Interviewer: The target is a glycosyltransferase from Streptococcus ruminantium, and the binder is a nanobody.
Target sequence: MITVLMATYNGSSFIVKQLESIRKQTVRANRVIILDDCSTDNTFEIVNKFIEQYSLTNWTNCRNTFNKGHYQTFIELTTMAEEGYVFFFRSG
Starting binder sequence: QVQLVESGGGLVQAGGSLRLSCAASGFTGTIILMAWYRQAPGKEREWVAAISVRGGTTKYADSVKGRFTISRDNAKNTVYLQMNSLKPEDTAVYYCYVQSITEYWGQGTQVTVSA

Modelled complex:
């Protein structure tokens, strides 16, 4: 089981390249979970559109309703992973 | 309509135990994390414990490790917090928290630990 975790915050300029890198990996992740820490730009919407465009049914994009900061976002996101290998990335 | 219904709070003497419950209903998306937060008077709301949707991962704040246990009933979408060896410092309003596409908060249940 390979889980990719990504925290996002105001990453609109680079987020698509990062998502493509994850999608195109030779060893595909079994699950991708993305947690947006209440971006003020369109980062969250860009991720939703990317998931829809490629029909990525094993990807989940979710968001906080206020900015909790890097530490709390990391705690929440890393708790969302079940057993197996976990890879953590940040955008923004 | 999403609902988070908390129960199990109350008054207890130091060294005692309480079990909090939070029943989650009305979600149209997948619940991916359930957690408990607490807020003491005059302090910021702080994270206490979290559990993954299938229960494979649990995490605890350092101040409660070894005393509190988070668990869930997958069939009922219910999360529990077993609180043992309670201290006056644990006095707070305890909030149920669910992440599912966005975050949801319960109304809170008061826990008071007397010396």
């Amino acid at each position: 089981m390979i889980t990719v975790l990504m925290a996002t915050y105001n990453g609109s300029s680079f987020i698509v390249k990062q998502l493509e890198s994850i999608r195109k990996q030779t060893v595909r992740a079994n699950r991708v979970i993305i947690l947006d820490d209440c971006s003020t730009d369109n980062t969250f919407e860009i991720v939703n559109k990317f998931i829809e465009q490629y029909s990525l049914t094993n990807w989940t994009n979710c968001r906080n309703t206020f900015n909790k900061g890097h530490y709390q976002t990391f705690i929440e996101l890393t708790t969302m992973a079940e057993e197996g290998y976990v890879f953590f990335f940040r955008s923004g | 309509q999403v609902q988070l219904v908390e129960s199990g709070g109350g008054l207890v003497q130091a060294g005692g135990s309480l079990r909090l419950s939070c029943a989650a209903s009305g979600f149209t998306g997948t619940i991916i994390l359930m957690a408990w937060y607490r807020q003491a008077p005059g302090k910021e709301r702080e994270w206490v414990a979290a559990i993954s949707v299938r229960g494979g991962t649990t995490k605890y704040a350092d101040s409660v490790k070894g005393r509190f246990t988070i668990s869930r009933d997958n069939a009922k979408n219910t999360v529990y917090l077993q609180m043992n060896s309670l201290k006056p410092e644990d006095t707070a309003v305890y909030y149920c928290y669910v992440q599912s596409i966005t975050e949801y908060w319960g109304q809170g249940t008061q826990v008071t630990v007397s010396a």
No binding was measured here: the structures and every effect on binding are a model's predictions. Trial 1 is T57I, in the binder's CDR2. How does it fare?

Designer: T57I is expected to be a weaker binder, so the starting design remains the parent. Residues are numbered straight along each chain. In the parent, T57 packs against the target's T79 and its side chain hydrogen-bonds to the backbone of A81. I57 loses that bond but packs on T79, A81 and E82, while the binder's S52 also gains packing on T79. Possibly the added greasy contact doesn't repay the lost bond in this parent.

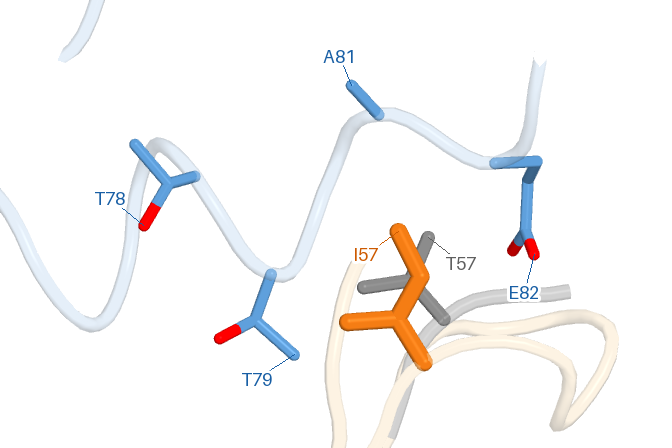
T57I, with the old side chain in gray, the new one in orange and target residues T78, T79, A81 and E82 in blue. Throughout, dashed lines are the polar contacts of just the one model drawn; a bond that most other predictions lack is treated as absent in the text.

Interviewer: Trial 2 moves to CDR1 with L33K, a greasy side chain exchanged for a charged one. What is the effect?

Designer: The variant is expected to be a much weaker binder, and the parent stands. L33 nestles against the target's E76, T79 and M80. The model can't place K33 reliably, so its own contacts are unknown. A likely reason is that a charged lysine is a poor substitute for leucine in a spot that includes the nonpolar M80.

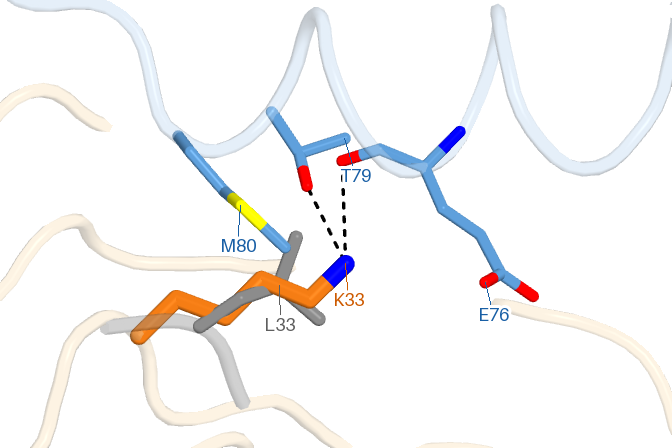
L33K beside target residues E76, T79 and M80.

Interviewer: Trial 3 is E103W in CDR3, an acid replaced by a large aromatic. Better or worse?

Designer: Much weaker, by prediction; E103 stays. That glutamate does several jobs: it forms a salt bridge with the target's K68, hydrogen-bonds to T65 through both that residue's side chain and its backbone, and packs on N64 and T65. No trustworthy position emerges for W103. What is certain is that tryptophan has no negative charge to offer K68, which may explain much of the loss.

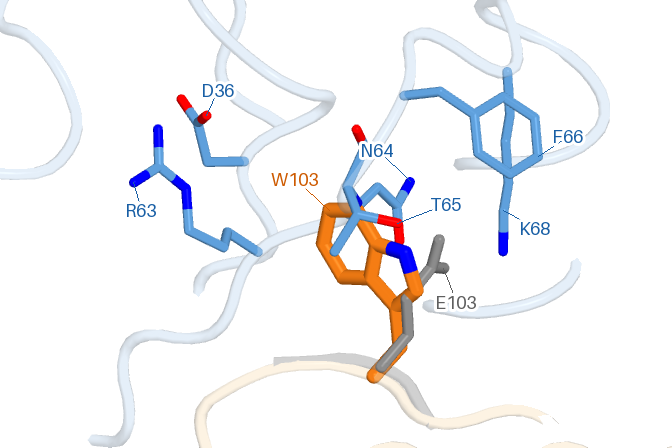
E103W laid onto the earlier design's pose, with target residues D36, R63, N64, T65, F66 and K68.

Interviewer: Trial 4 is a small step in size: A50V, in CDR2.

Designer: This one is expected to be a weaker binder, and the parent is unchanged. Both A50 and V50 pack on the target's T79, so the direct contact survives. The differences are nearby: S52 loses its hydrogen bond to the target's E82, and so do the backbones of V53 and R54. W47 gains packing on Y71, and S52 on T79. Valine's extra bulk may disturb the loop around it, though that is an inference.

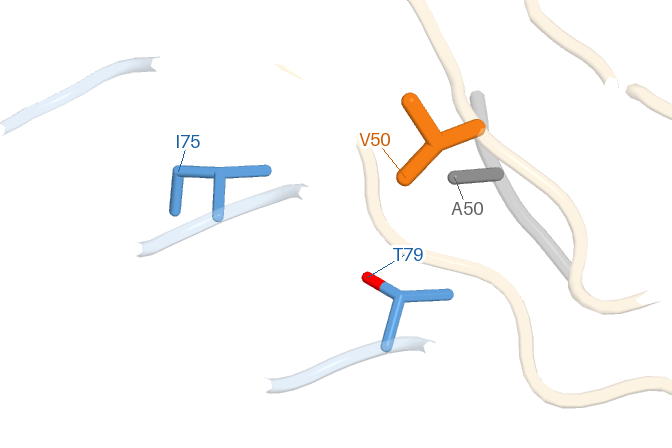
A50V beside target residues I75 and T79.

Interviewer: Trial 5 makes two mutations at once, S52D + Y97N, one in CDR2 and one in CDR3. Where does the pair land?

Designer: Together they are expected to give a weaker binder, so neither is kept. S52 packs on the target's M80 and hydrogen-bonds to E82; Y97 hydrogen-bonds to K68 and E76 and packs on E76. Neither replacement has a well-defined modelled position. Aspartate would bring a negative charge to the neighbourhood of the acidic E82, a plausible problem, but the pair can't show which mutation does the harm.

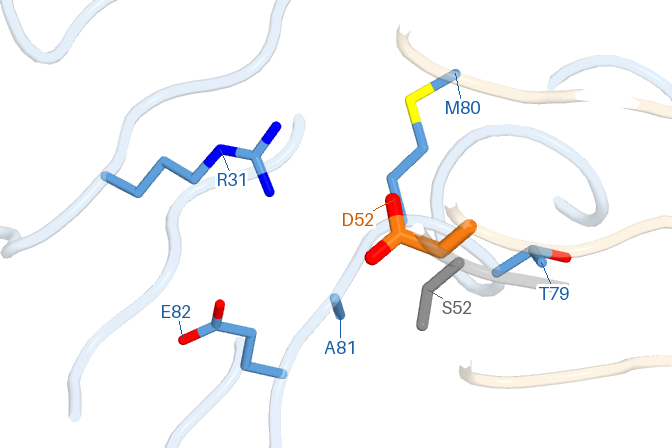
S52D beside target residues R31, T79, M80, A81 and E82.

Interviewer: Trial 6 returns to position 103 with E103Q. The shape is nearly the same, but the charge is gone. Does shape suffice?

Designer: Apparently not: E103Q is expected to be a much weaker binder, and the parent keeps its glutamate. Q103 isn't placed with confidence, so which of the hydrogen bonds to T65 survive is unclear. The salt bridge to the target's K68 cannot, because glutamine is neutral. Losing that charge is the simplest inference, and it suits E103W as well.

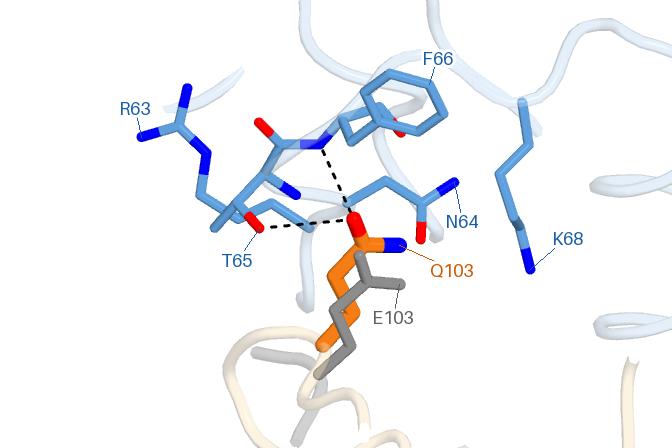
E103Q beside target residues R63, N64, T65, F66 and K68.

Interviewer: Trial 7 is I101L in CDR3, one greasy side chain for another of equal size.

Designer: The two are expected to bind about equally well, and the parent is retained. Residue 101 meets the target through its backbone, which pairs with the backbone of R63, and that pairing is unchanged. Neither side chain makes a notable contact of its own, which fits the lack of effect.

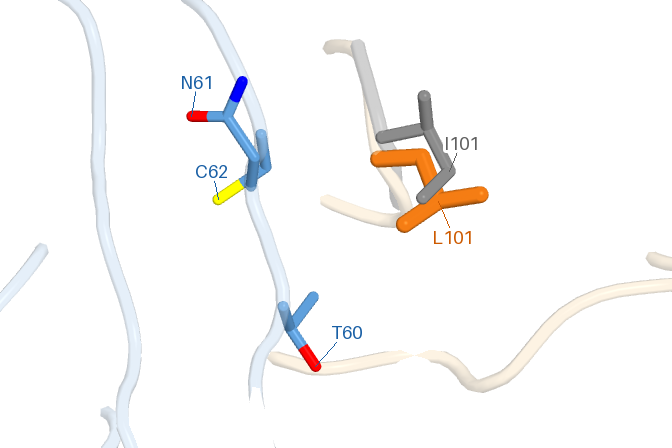
I101L beside target residues T60, N61 and C62.

Interviewer: Trial 8 is Y97R, also in CDR3. The target has both an acid, E76, and a base, K68, close by. Which matters more?

Designer: Y97R is expected to be a weaker binder, so the parent holds. R97 forms a salt bridge with the target's E76 and a hydrogen bond to N64, but it also sits near K68, which carries the same positive charge. The binder's Q99 loses its own hydrogen bond to N64. Repulsion from K68 may offset what E76 offers.

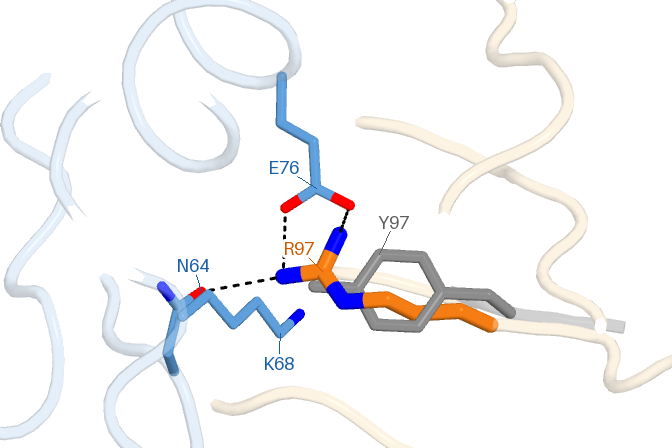
Y97R beside target residues N64, K68 and E76.

Interviewer: Trial 9 is L33K + K59R: the lysine at 33 again, now with a swap of one positive residue for another in CDR2.

Designer: The pair is expected to be a weaker binder, and the parent doesn't change. L33 gives up its place against the target's E76, T79 and M80, and K59 its packing on T78 and T79. Neither new side chain is modelled dependably. The result agrees with a poor fit for lysine at 33, but it doesn't isolate the effect of K59R.

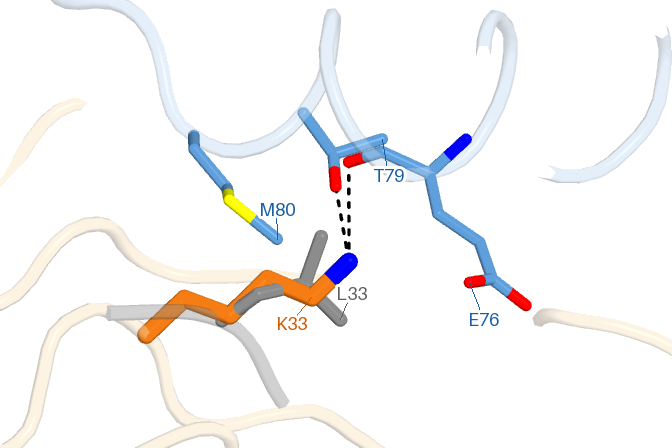
L33K beside target residues E76, T79 and M80.

Interviewer: Trial 10 is G29F + I32M, both in CDR1.

Designer: This pair is expected to be a stronger binder and becomes the new parent. Position 29 has no steady contact with the target before or after. I32 packs on the target's T60, C62 and M80; M32 packs on I33, T60 and M80. Methionine's long, flexible side chain may suit this greasy patch, but the mutations came together, so the gain can't be assigned to either.

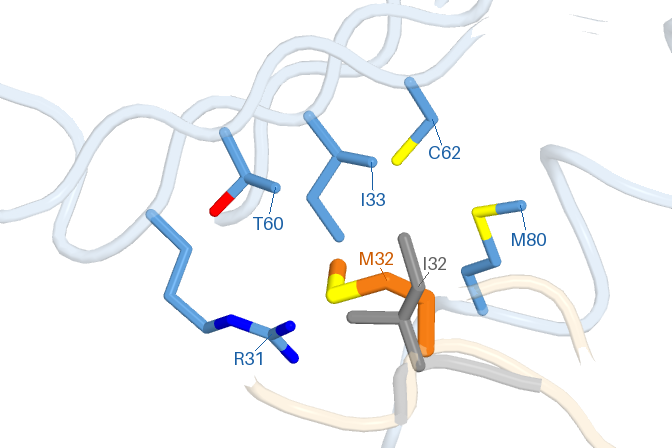
I32M beside target residues R31, I33, T60, C62 and M80.

Interviewer: Against that new parent, trial 11 is S52N + Q99Y.

Designer: The double mutant is expected to be a much weaker binder, and the parent remains. S52 hydrogen-bonds to the target's E82. Q99 packs on C62 and M80 and hydrogen-bonds to N64 and to the backbone of R63. Both replacements are larger, and neither settles into a clear modelled position. Crowding is possible, but the blame can't be divided.

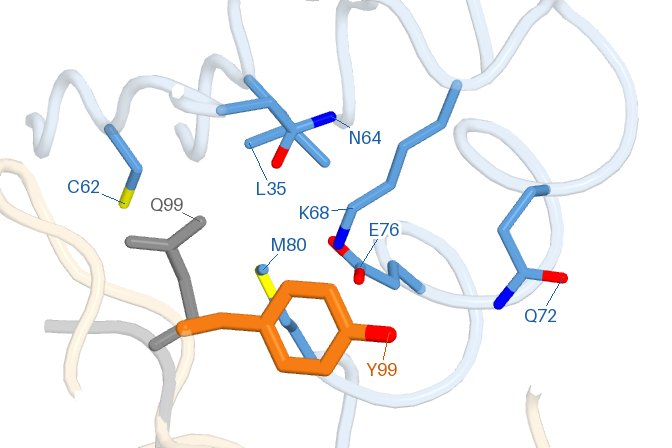
Q99Y laid onto the earlier design's pose, with target residues L35, C62, N64, K68, Q72, E76 and M80.

Interviewer: Trial 12 repeats T57I, now in the newer parent. Does the background matter?

Designer: It seems to. Here T57I is expected to bind about as well as the parent, which is kept. I57 still packs on the target's T79 and still lacks the bond to the backbone of A81. Nearby, K59 gains a hydrogen bond to T78 but loses packing on T79; A50 also leaves T79, and E103 loses packing on T65. These mixed changes don't explain why the earlier penalty disappears.

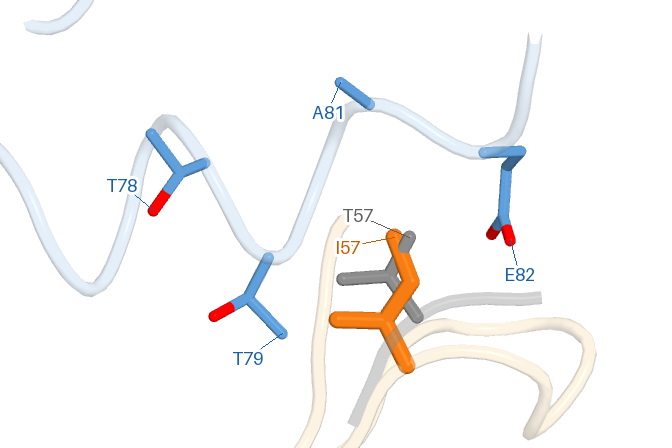
T57I in the newer parent, beside target residues T78, T79, A81 and E82.

Interviewer: Trial 13 is T102R + E103Q, neighbours in CDR3.

Designer: It is expected to be a weaker binder, so both are dropped. T102 only grazes the target's R63 and T65, and R102 only grazes R63. Q103 keeps hydrogen bonds to T65 and its backbone and gains one to N64, yet the salt bridge to K68 is gone. So is the glutamate's unfavourable closeness to the acidic E76. The lost attraction to K68 may dominate, though R102 could contribute by adding positive charge near R63.

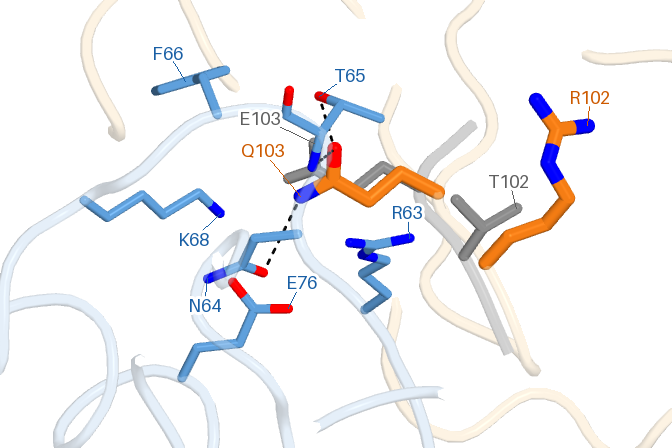
T102R and E103Q beside target residues R63, N64, T65, F66, K68 and E76.

Interviewer: Trial 14 puts an aromatic at the position where leucine was tried: I101Y.

Designer: I101Y is expected to be a stronger binder, and it is the new parent. The backbone pairing with the target's R63 persists, while Y101 adds packing on F44 and a hydrogen bond to N48. T57 also gains a bond to the backbone of E82. Tyrosine probably helps by being both aromatic and polar, a combination that isoleucine and leucine lack.

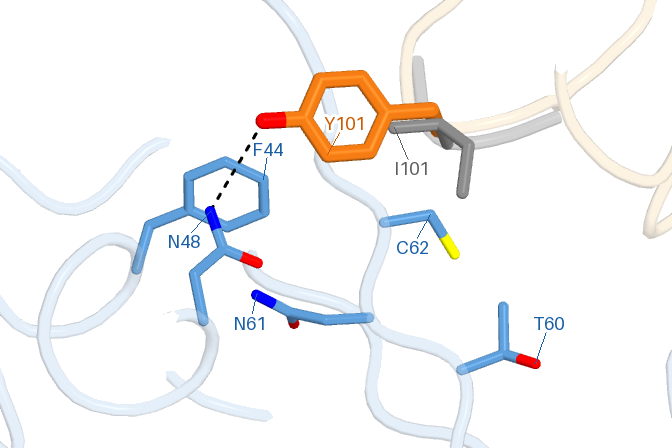
I101Y beside target residues F44, N48, T60, N61 and C62.

Interviewer: With Y101 in place, trial 15 is L33V + T102R.

Designer: That pair is expected to be a much weaker binder, and the parent stays. L33 again packs on the target's E76, T79 and M80. V33 and R102 are both placed too uncertainly to read their contacts. Valine is shorter and may fill the spot less well, but T102R could share the responsibility.

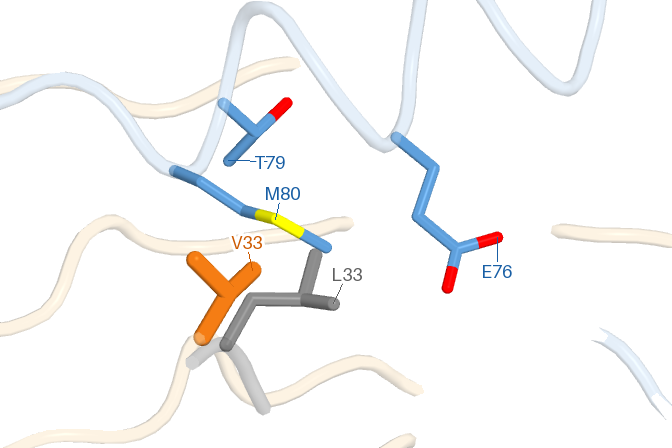
L33V laid onto the earlier design's pose, with target residues E76, T79 and M80.

Interviewer: Trial 16 is S52T alone. The hydroxyl remains and the side chain grows slightly. Is that tolerated?

Designer: No, S52T is expected to be a much weaker binder, so serine is retained. T52 packs on the target's T79 but loses the hydrogen bond to E82, and the backbones of V53, R54 and G56 lose theirs to E82 too. K59 gains a bond to T78, and E103 a backbone pairing with R63. The extra bulk may be what upsets this tight stretch.

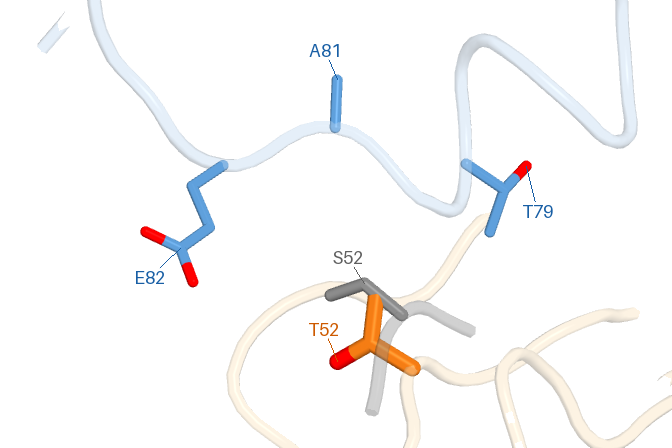
S52T beside target residues T79, A81 and E82.

Interviewer: Trial 17 is M32A + E103Q.

Designer: The combination is expected to be a much weaker binder, and the parent survives. M32 packs on the target's I33, T60 and M80; the small A32 reaches only M80. Q103 hydrogen-bonds to N64 and T65 but has no salt bridge to K68. T57 also loses its bond to the backbone of E82, and K59 its packing on I75. Lost greasy surface and lost charge could both matter, in unknown shares.

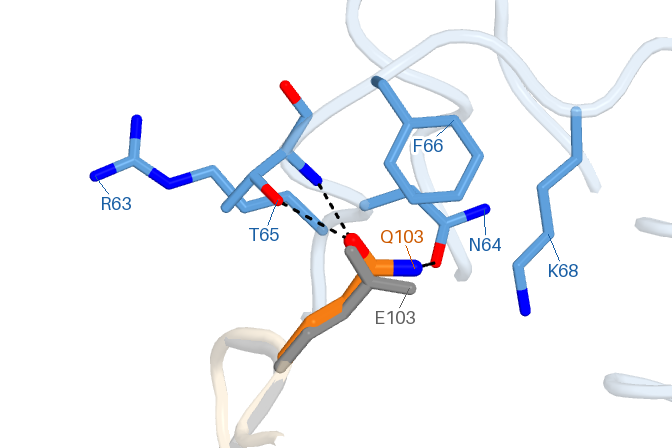
E103Q beside target residues R63, N64, T65, F66 and K68.

Interviewer: Trial 18 keeps position 32 greasy with M32L.

Designer: It is expected to match the parent, which is kept. L32 packs on the target's T60, C62 and M80, exchanging I33 for C62. T57 loses its bond to the backbone of E82, at no evident cost. Two sizeable nonpolar side chains seem to serve equally here.

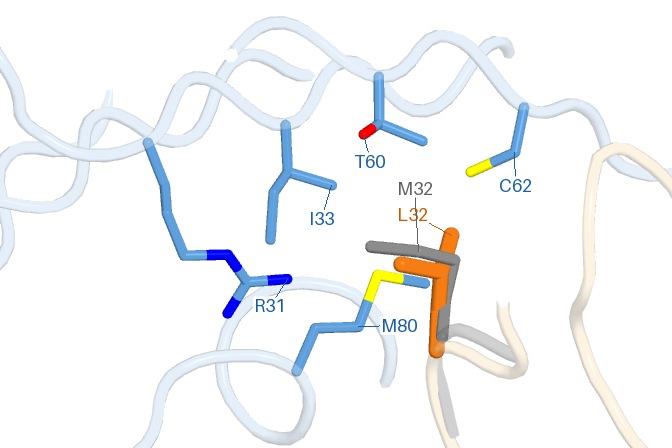
M32L beside target residues R31, I33, T60, C62 and M80.

Interviewer: Trial 19 is Y97L, which removes tyrosine's hydroxyl and ring.

Designer: Y97L is expected to be a stronger binder and becomes the parent. That is surprising from the contacts: Y97 bonds to the target's K68 and E76, whereas L97 merely skims them. S52 and the backbones of V53 and R54 also lose their bonds to E82. In return, Y37 bonds to E76, K59 to T78 and W105 to T65. Whether those gains account for the improvement is unclear.

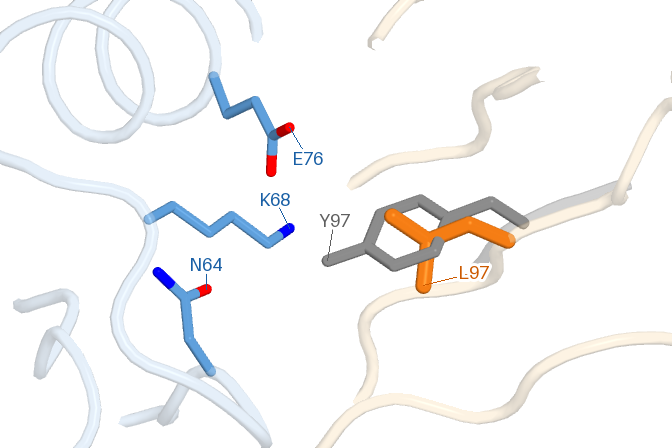
Y97L beside target residues N64, K68 and E76.

Interviewer: So which design is best overall?

Designer: The one carrying G29F + I32M, I101Y and Y97L, which is expected to be a far stronger binder than the start.
Final binder sequence: QVQLVESGGGLVQAGGSLRLSCAASGFTFTIMLMAWYRQAPGKEREWVAAISVRGGTTKYADSVKGRFTISRDNAKNTVYLQMNSLKPEDTAVYYCLVQSYTEYWGQGTQVTVSA

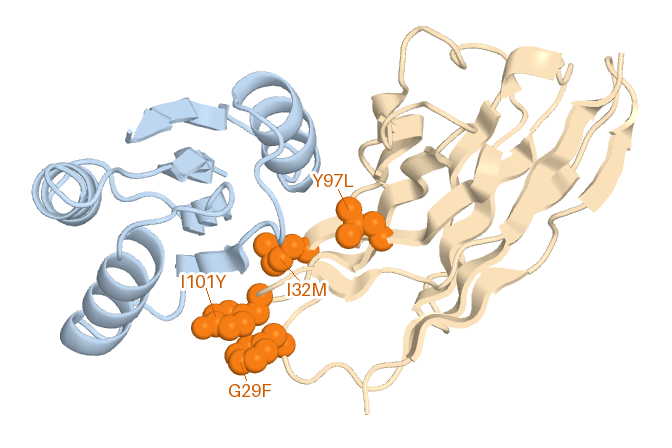
The whole final complex, with the target in pale blue, the binder in pale orange and the side chains that differ from the start as orange spheres.

Interviewer: What does this target want from a binder?

Designer: The predictions favor a negative charge at 103, facing the target's K68: both E103W and E103Q alone are much weaker. They favor leucine at 33, against E76, T79 and M80. Lysine fails there alone, and valine fails in a pair.

In CDR2, they favor small residues: alanine at 50 and serine at 52. Even one added methyl at 52 is costly. Position 57 is more forgiving, since isoleucine hurts in one parent and not in another.

At 101, an aromatic with a polar group suits F44 and N48, while isoleucine and leucine are interchangeable. At 32, methionine and leucine are equivalent; alanine looks poor, but was tried only alongside E103Q. At 97, leucine is favored over tyrosine and arginine is disfavored, so more polar contacts there needn't mean tighter predicted binding.

Q99 is worth keeping for its contacts with C62, M80 and the backbone of R63, though its only replacement came with S52N. The framework residues Y37, W47 and W105 also touch the target, but were never varied. The main things to avoid are losing the charge at 103, placing lysine at 33, and adding bulk at 50 or 52.